# Reshaping a minibinder against a Thermococcus DUF835 protein

A phenylalanine flanked by arginines sits on one helix of the target, a DUF835 domain-containing protein from Thermococcus. It belongs to a largely helical site where hydrophobic and charged side chains lie close together, and a 74-residue minibinder was modelled with two helices across it. All structures and binding effects described here were computed, and none was measured.

Target sequence: MAIKTIASLLIQVRTESSHSIYLQEPGYFNIVSSREAVRERNVLLVTRPGKEAPFGWKALFVSTLPGFLDPRELPKLLHTLIDELRKNPGTAVVIECPEYLALHNGFRGFFKFLNALRDHAMLMESRIYLITEPSVWNEREFAFLRRMED

Starting binder: SRLVTEAMLERAKERLEYVKEAVEELREEYGDEDDEGEDSAQALLDEFEGGDVNFGEQRIELLEARLAAQAAAQ

Here is the predicted structure of the unmutated complex.
């Protein structure tokens, strides 16, 4: 059956063009199951306190406890990340606690944050990695997250 | 350089087409859901379209203007 819409053809061409243009390279937004899948020279890790960042990675810890970045203040987190990307172009952002951020902001608030972050990272030639698994999200939530992948 | 700007423009166009396609597919799958609130399908579609689509269009305009300026300087 060869029923192809223009949409399907664009996805097929994009996949083949991405294979040609972005061959063997991650896109600007990537969903992975663990930090071990991240193959980046410079990383800014967003995670929970008590987790050790790999050597060479910079970590930002989010918590409602004093002294940490507040997970409820996503605009502040966004500006912090963007400022870091401007200082260090090409740095990848690895978000290891997406469920925690969504818990404190609702899924829409978290989704808005991710879209804004990806737009800015794309301008700065930086990549975003979201460490999560499908079972964490309801079906609709994950469908929207997956469509951010490129 | 002009070649670099052309490559950036092609990637931006491809990205914009992908995002528009993603919005359309999500609208087909979830657009009929009768729900309300911050996490409704319509609110999520609005965030997707208002962010990525509008930003992508503005980026393409910027890159096209840059390319035109580079061509005029030659």
């Amino acid at each position: 059956m060869a029923i192809k819409t223009i949409a399907s053809l664009l996805i097929q061409v994009r996949t083949e063009s991405s294979h040609s243009i972005y061959l063997q390279e991650p896109g600007y937004f990537n969903i992975v199951s663990s930090r071990e899948a991240v193959r980046e020279r410079n990383v800014l890790l967003v995670t929970r306190p008590g987790k050790e960042a790999p050597f060479g990675w910079k970590a930002l810890f989010v918590s409602t406890l004093p002294g940490f970045l507040d997970p409820r203040e996503l605009p502040k987190l966004l500006h912090t990340l963007i400022d870091e990307l401007r200082k260090n172009p090409g740095t990848a952002v690895v978000i290891e606690c997406p469920e925690y951020l969504a818990l404190h902001n609702g899924f829409r608030g978290f989704f808005k944050f991710l879209n804004a972050l990806r737009d800015h990272a794309m301008l700065m030639e930086s990549r975003i990695y979201l460490i999560t698994e499908p079972s964490v999200w309801n079906e609709r939530e994950f469908a929207f997250l997956r469509r951010m992948e490129d | 350089s002009r070649l670099v700007t052309e490559a950036m423009l092609e990637r931006a166009k491809e990205r914009l087409e992908y995002v528009k396609e993603a919005v359309e597919e999500l609208r087909e799958e979830y657009g009929d859901e009768d729900d309300e609130g911050e996490d409704s399908a319509q609110a999520l579609l609005d965030e997707f379209e208002g962010g990525d689509v509008n930003f992508g269009e503005q980026r393409i305009e910027l890159l096209e203007a840059r390319l035109a300026a580079q061509a005029a300087a030659q």

## 1. Ala43 to Asp

Swapping Ala43 to Asp, in the binder's second helix, left the ranking about the same. The alanine had rested against target Arg108. Aspartate could in principle pair with that arginine, but the variant could not be placed reliably, so its contacts were unknown. The starting design stayed.

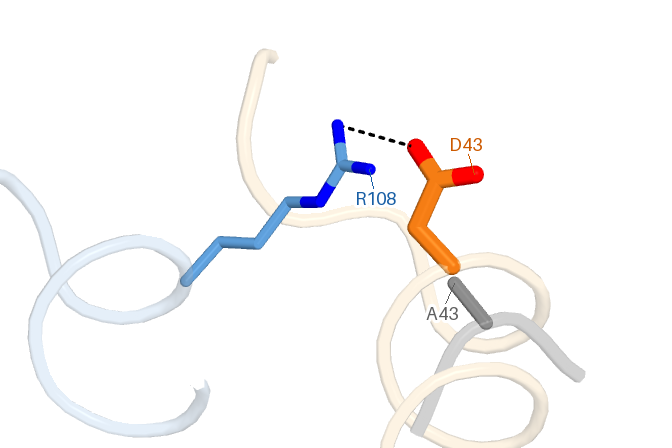
Ala43 to Asp, with the old side chain in gray, the new one in orange and target Arg108 in blue. The close-ups each come from a single predicted structure, whose polar contacts are dashed; the text counts only contacts that most of the models share.

## 2. Phe48 to Asn

With Phe48 changed to Asn in the second helix, the binder was predicted to bind far more tightly. The ring had touched target Phe111, Arg147 and Met148, whereas asparagine lay against Phe111 and Phe144 in a shifted pose.

Binder Arg15 and Asp39 gained hydrogen bonds to the target backbone at Glu149 and Phe107, respectively, and binder Phe55 reached target Tyr28. Some contacts went, including binder Leu44 against target Phe111. The smaller side chain probably let the whole binder settle differently, and the swap was carried forward.

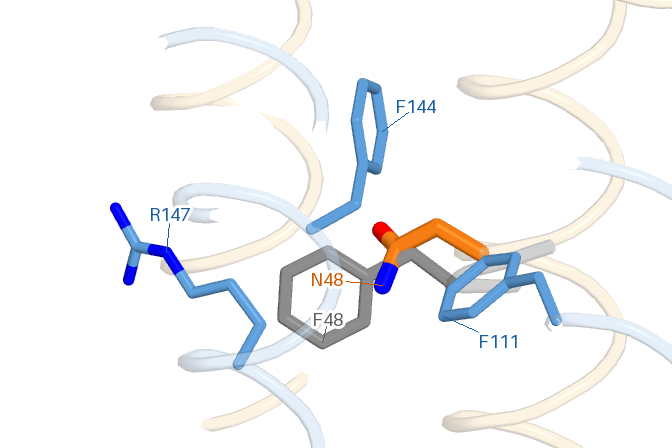
Phe48 to Asn near target Phe111, Phe144 and Arg147, with the old binder laid onto the new pose.

## 3. Leu45 to Tyr

Changing Leu45 to Tyr ranked far lower than the best design so far. This second-helix leucine had packed against target Phe144, and no dependable pose emerged with tyrosine. A longer, rigid side chain may not have fitted there, and leucine was retained.

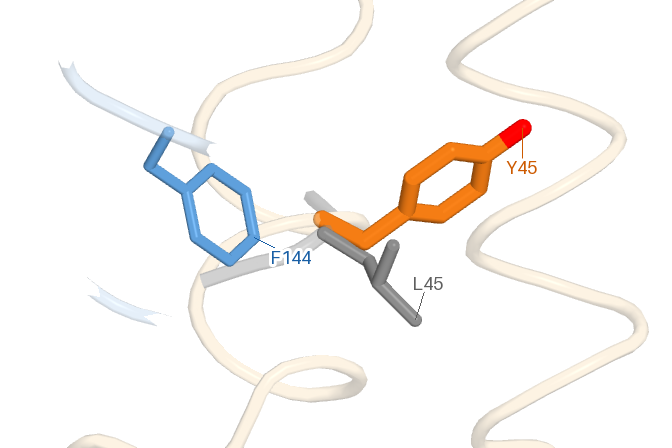
Leu45 to Tyr beside target Phe144.

## 4. Tyr30 to Phe

Tyr30 to Phe, in the first helix, made little difference to predicted affinity. Phenylalanine kept the packing against target Arg140 and Ala143 and added Phe144, while binder Leu62 lost touch with target Met122 and Leu123. The hydroxyl appeared dispensable, but the swap was not kept.

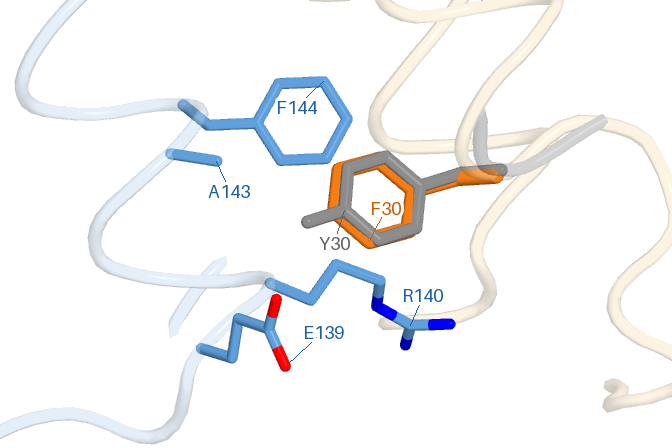
Tyr30 to Phe with target Glu139, Arg140, Ala143 and Phe144.

## 5. Asn48 to Tyr

The Asn48 to Tyr variant was expected to be a much weaker binder. Asparagine had fitted against target Phe111 and Phe144, and tyrosine gave no trustworthy arrangement to compare. Both aromatic residues fared far worse here than asparagine, which suggested limited room despite the hydrophobic neighbors. Asn48 stayed.

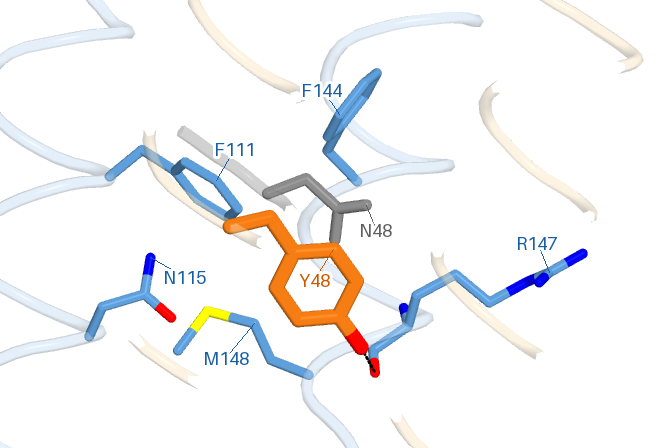
Asn48 to Tyr among target Phe111, Asn115, Phe144, Arg147 and Met148.

## 6. Phe55 to Trp

Swapping Phe55 to Trp was predicted to diminish binding sharply. From the second helix, phenylalanine had lain against target Tyr28, Arg118 and Met122, all of which offer good surfaces for a ring. The larger indole may have crowded them, although the pose was too uncertain to show this. The swap was dropped.

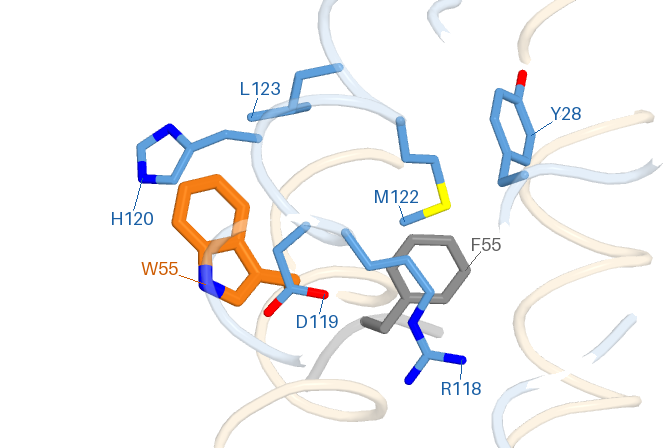
Phe55 to Trp with target Tyr28, Arg118, Asp119, His120, Met122 and Leu123.

## 7. Leu44 to Trp

Predicted affinity was far lower after the second-helix swap of Leu44 to Trp. Leucine had nestled among target Phe107, Arg108 and Phe144, and with tryptophan the binder found no convincing position. Excess bulk between the two target helices was a plausible cause, and Leu44 remained.

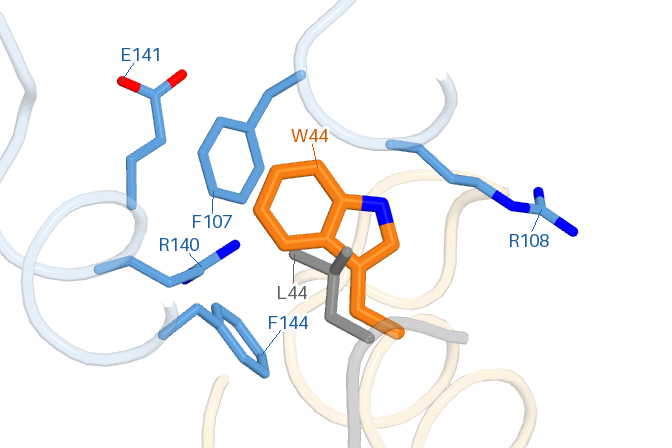
Leu44 to Trp among target Phe107, Arg108, Arg140, Glu141 and Phe144.

## 8. Gln58 to Met

Gln58 to Met, farther along the second helix, was predicted to boost binding. Glutamine had touched target Met122, and methionine extended that packing to Asp119 and Leu123. A flexible, nonpolar side chain probably suited the methionine and leucine surface better than an amide did. This variant became the best design so far.

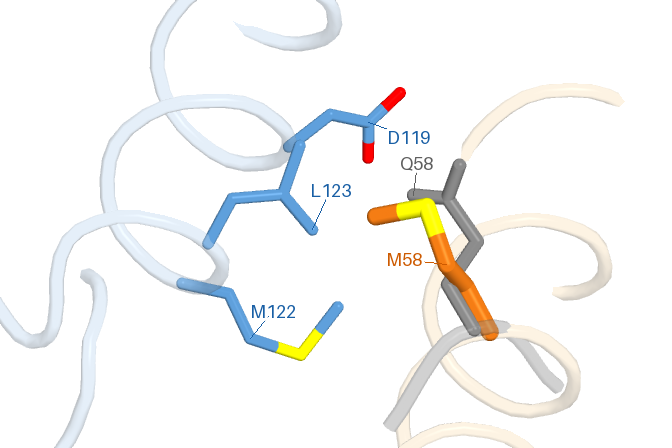
Gln58 to Met beside target Asp119, Met122 and Leu123.

## 9. Phe55 to Asp

With Phe55 changed to Asp, the binder was predicted to bind much more weakly. The ring had covered target Tyr28, Arg118, Asp119 and Met122, and the new pose was unreliable. Aspartate would presumably give up that packing and bring a negative charge near Asp119. Together with the tryptophan result, this pointed to a need for a medium-sized ring, and Phe55 stayed.

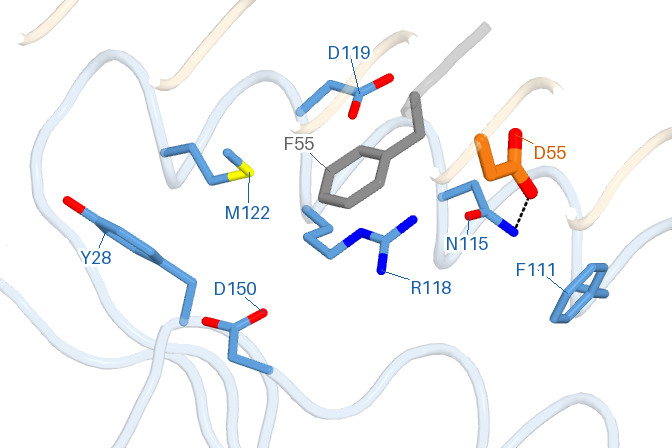
Phe55 to Asp with nearby target residues including Tyr28, Arg118, Asp119 and Met122.

## 10. Asp52 to Asn

The Asp52 to Asn variant ranked higher. This second-helix aspartate had formed a salt bridge with target Arg118. Asparagine held that arginine through a hydrogen bond and made another to the backbone of target Arg147. An amide can donate hydrogen bonds as well as accept them, which may explain the gain. Asn52 joined Asn48 and Met58 in the best design so far.

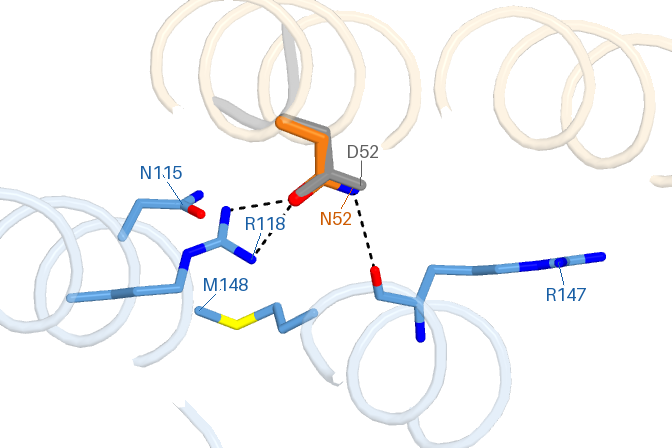
Asp52 to Asn with target Asn115, Arg118, Arg147 and Met148.

## 11. Ala43 to Gln

Changing Ala43 to Gln left predicted affinity essentially unchanged. Like alanine, glutamine leaned on target Arg108. Binder Glu47 lost its salt bridge to that arginine, while binder Ser1 gained a hydrogen bond to target Glu125. As with aspartate, the position seemed tolerant, and alanine was kept.

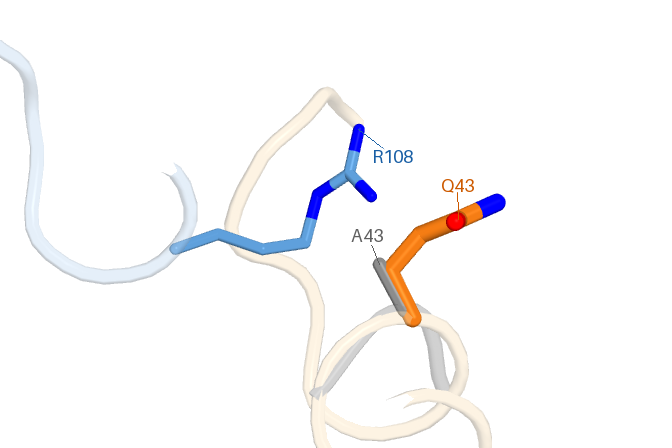
Ala43 to Gln beside target Arg108.

## 12. Arg59 to Asn

Arg59 to Asn, in the second helix, was expected to give a far weaker binder. Both side chains touched target Met122, but only arginine made a salt bridge with target Asp150. Binder Tyr30 also lost contact with target Ala143. The missing charge pair was the likeliest cause, and the swap was discarded.

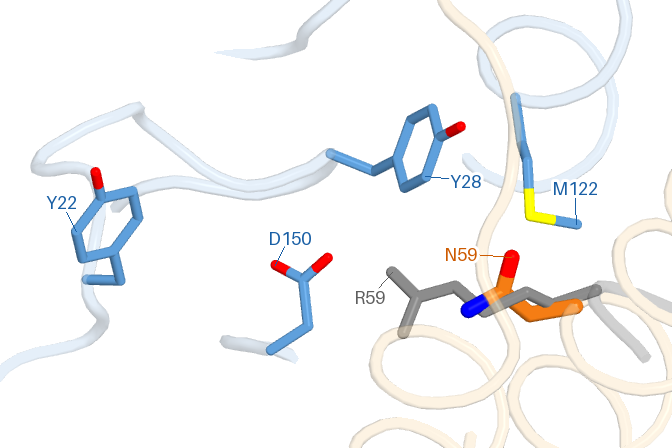
Arg59 to Asn with target Tyr22, Tyr28, Met122 and Asp150.

## 13. Ser1 to His

At the binder's N-terminus, Ser1 to His ranked about level with the best design so far. Serine had only grazed target Glu125, whereas histidine packed against it. Extra contact at a presumably mobile chain end seemed to count for little, and serine remained.

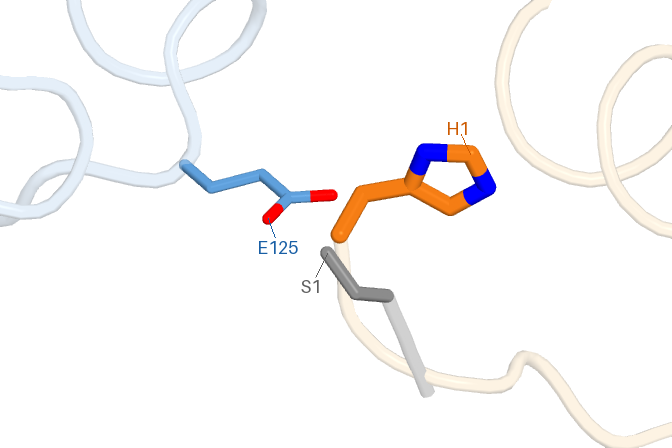
Ser1 to His beside target Glu125.

## 14. Tyr30 to Asp

Swapping Tyr30 to Asp lowered predicted affinity greatly. Packing against target Arg140 and Ala143 gave way to a salt bridge with Arg140. The pose shifted, and binder Glu25 and Glu33 lost their respective bridges to target Arg147 and Arg140. Since phenylalanine had been tolerated, the ring was probably what mattered in this already acidic stretch. Tyr30 was retained.

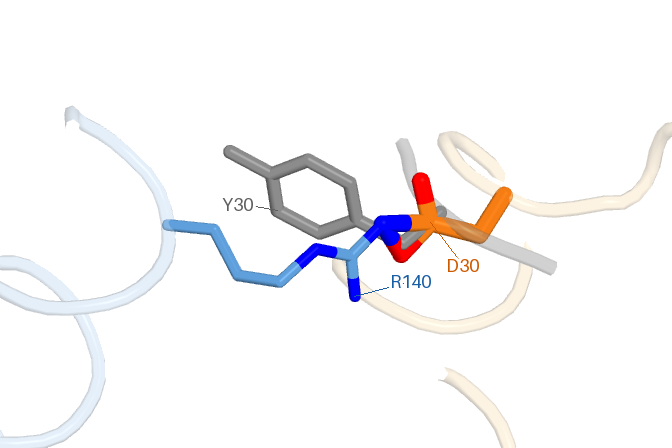
Tyr30 to Asp beside target Arg140, with the old binder laid onto the new pose.

## 15. Glu47 to Lys

The second-helix swap of Glu47 to Lys was predicted to diminish binding severely. Glutamate had paired with target Arg108 and packed against Phe111 and Lys112, while lysine made no lasting contact, probably because the basic neighbors repelled it. In the binder's loop, Glu33 and Asp35 lost their salt bridges to target Arg140, although Asp34 gained one. Glu47 stayed.

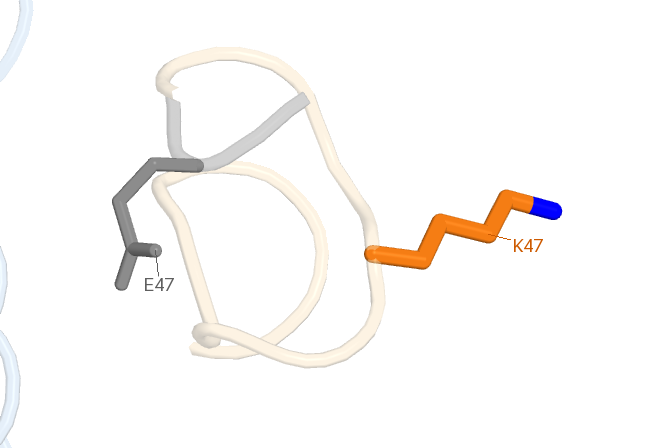
Glu47 to Lys, with the old binder laid onto the new pose and no target residue near enough to draw.

## 16. Arg59 to Ala

The Arg59 to Ala variant ranked far lower. Arginine's contacts with target Met122 and Asp150 disappeared, and alanine touched Leu123 in a shifted pose. Binder Arg15 picked up a salt bridge to Asp150, apparently without making up the loss. As with asparagine, the result suggested that this position needed reach and positive charge, so Arg59 was kept.

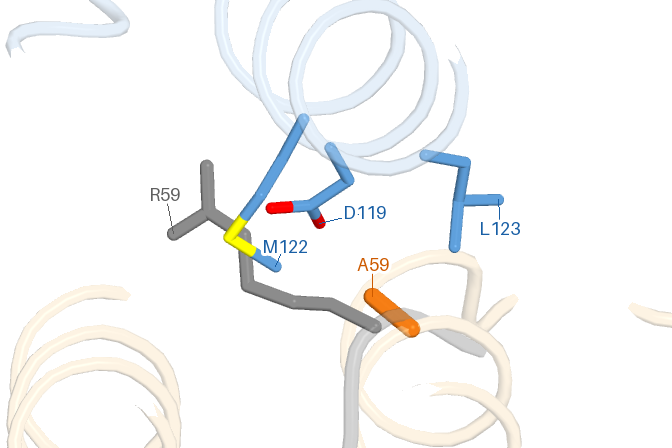
Arg59 to Ala near target Asp119, Met122 and Leu123, with the old binder laid onto the new pose.

## The final design and what the target wants

The best design overall carried Phe48 to Asn, Gln58 to Met and Asp52 to Asn. It was predicted to bind far more tightly than the starting binder, and its interface was modelled with confidence.

Final binder: SRLVTEAMLERAKERLEYVKEAVEELREEYGDEDDEGEDSAQALLDENEGGNVNFGEMRIELLEARLAAQAAAQ

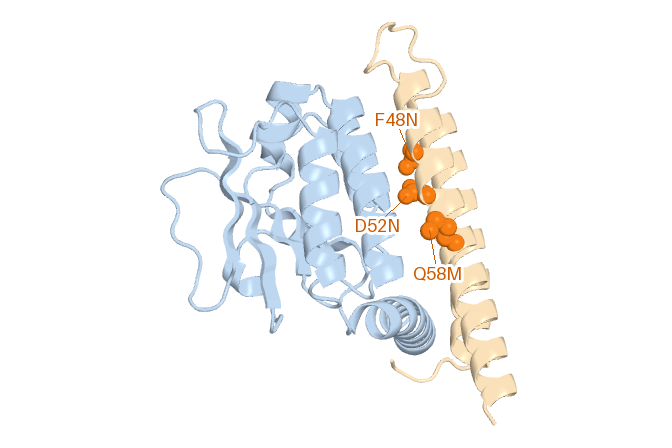
The final complex, with the target in pale blue, the binder in pale orange and the changed side chains as orange spheres.

The predictions favor closely fitted hydrophobic side chains along the binder's second helix: leucines at 44 and 45 against target Phe144, phenylalanine at 55 against target Tyr28 and Met122, and methionine at 58 over target Met122 and Leu123. Between these patches they favor small amides, with Asn48 beside target Phe111 and Phe144, and Asn52 linking target Arg118 to the backbone of Arg147.

Around that core, they favor an acid at binder position 47 for target Arg108, arginine at 59 for target Asp150, and an aromatic ring at 30 against target Arg140. Binder positions 1 and 43 appear permissive. The changes predicted to cost most are bulky aromatics at 44, 45 or 48, tryptophan at 55, aspartate in place of the ring at 30 or 55, a positive charge at 47, and a short, neutral side chain at 59.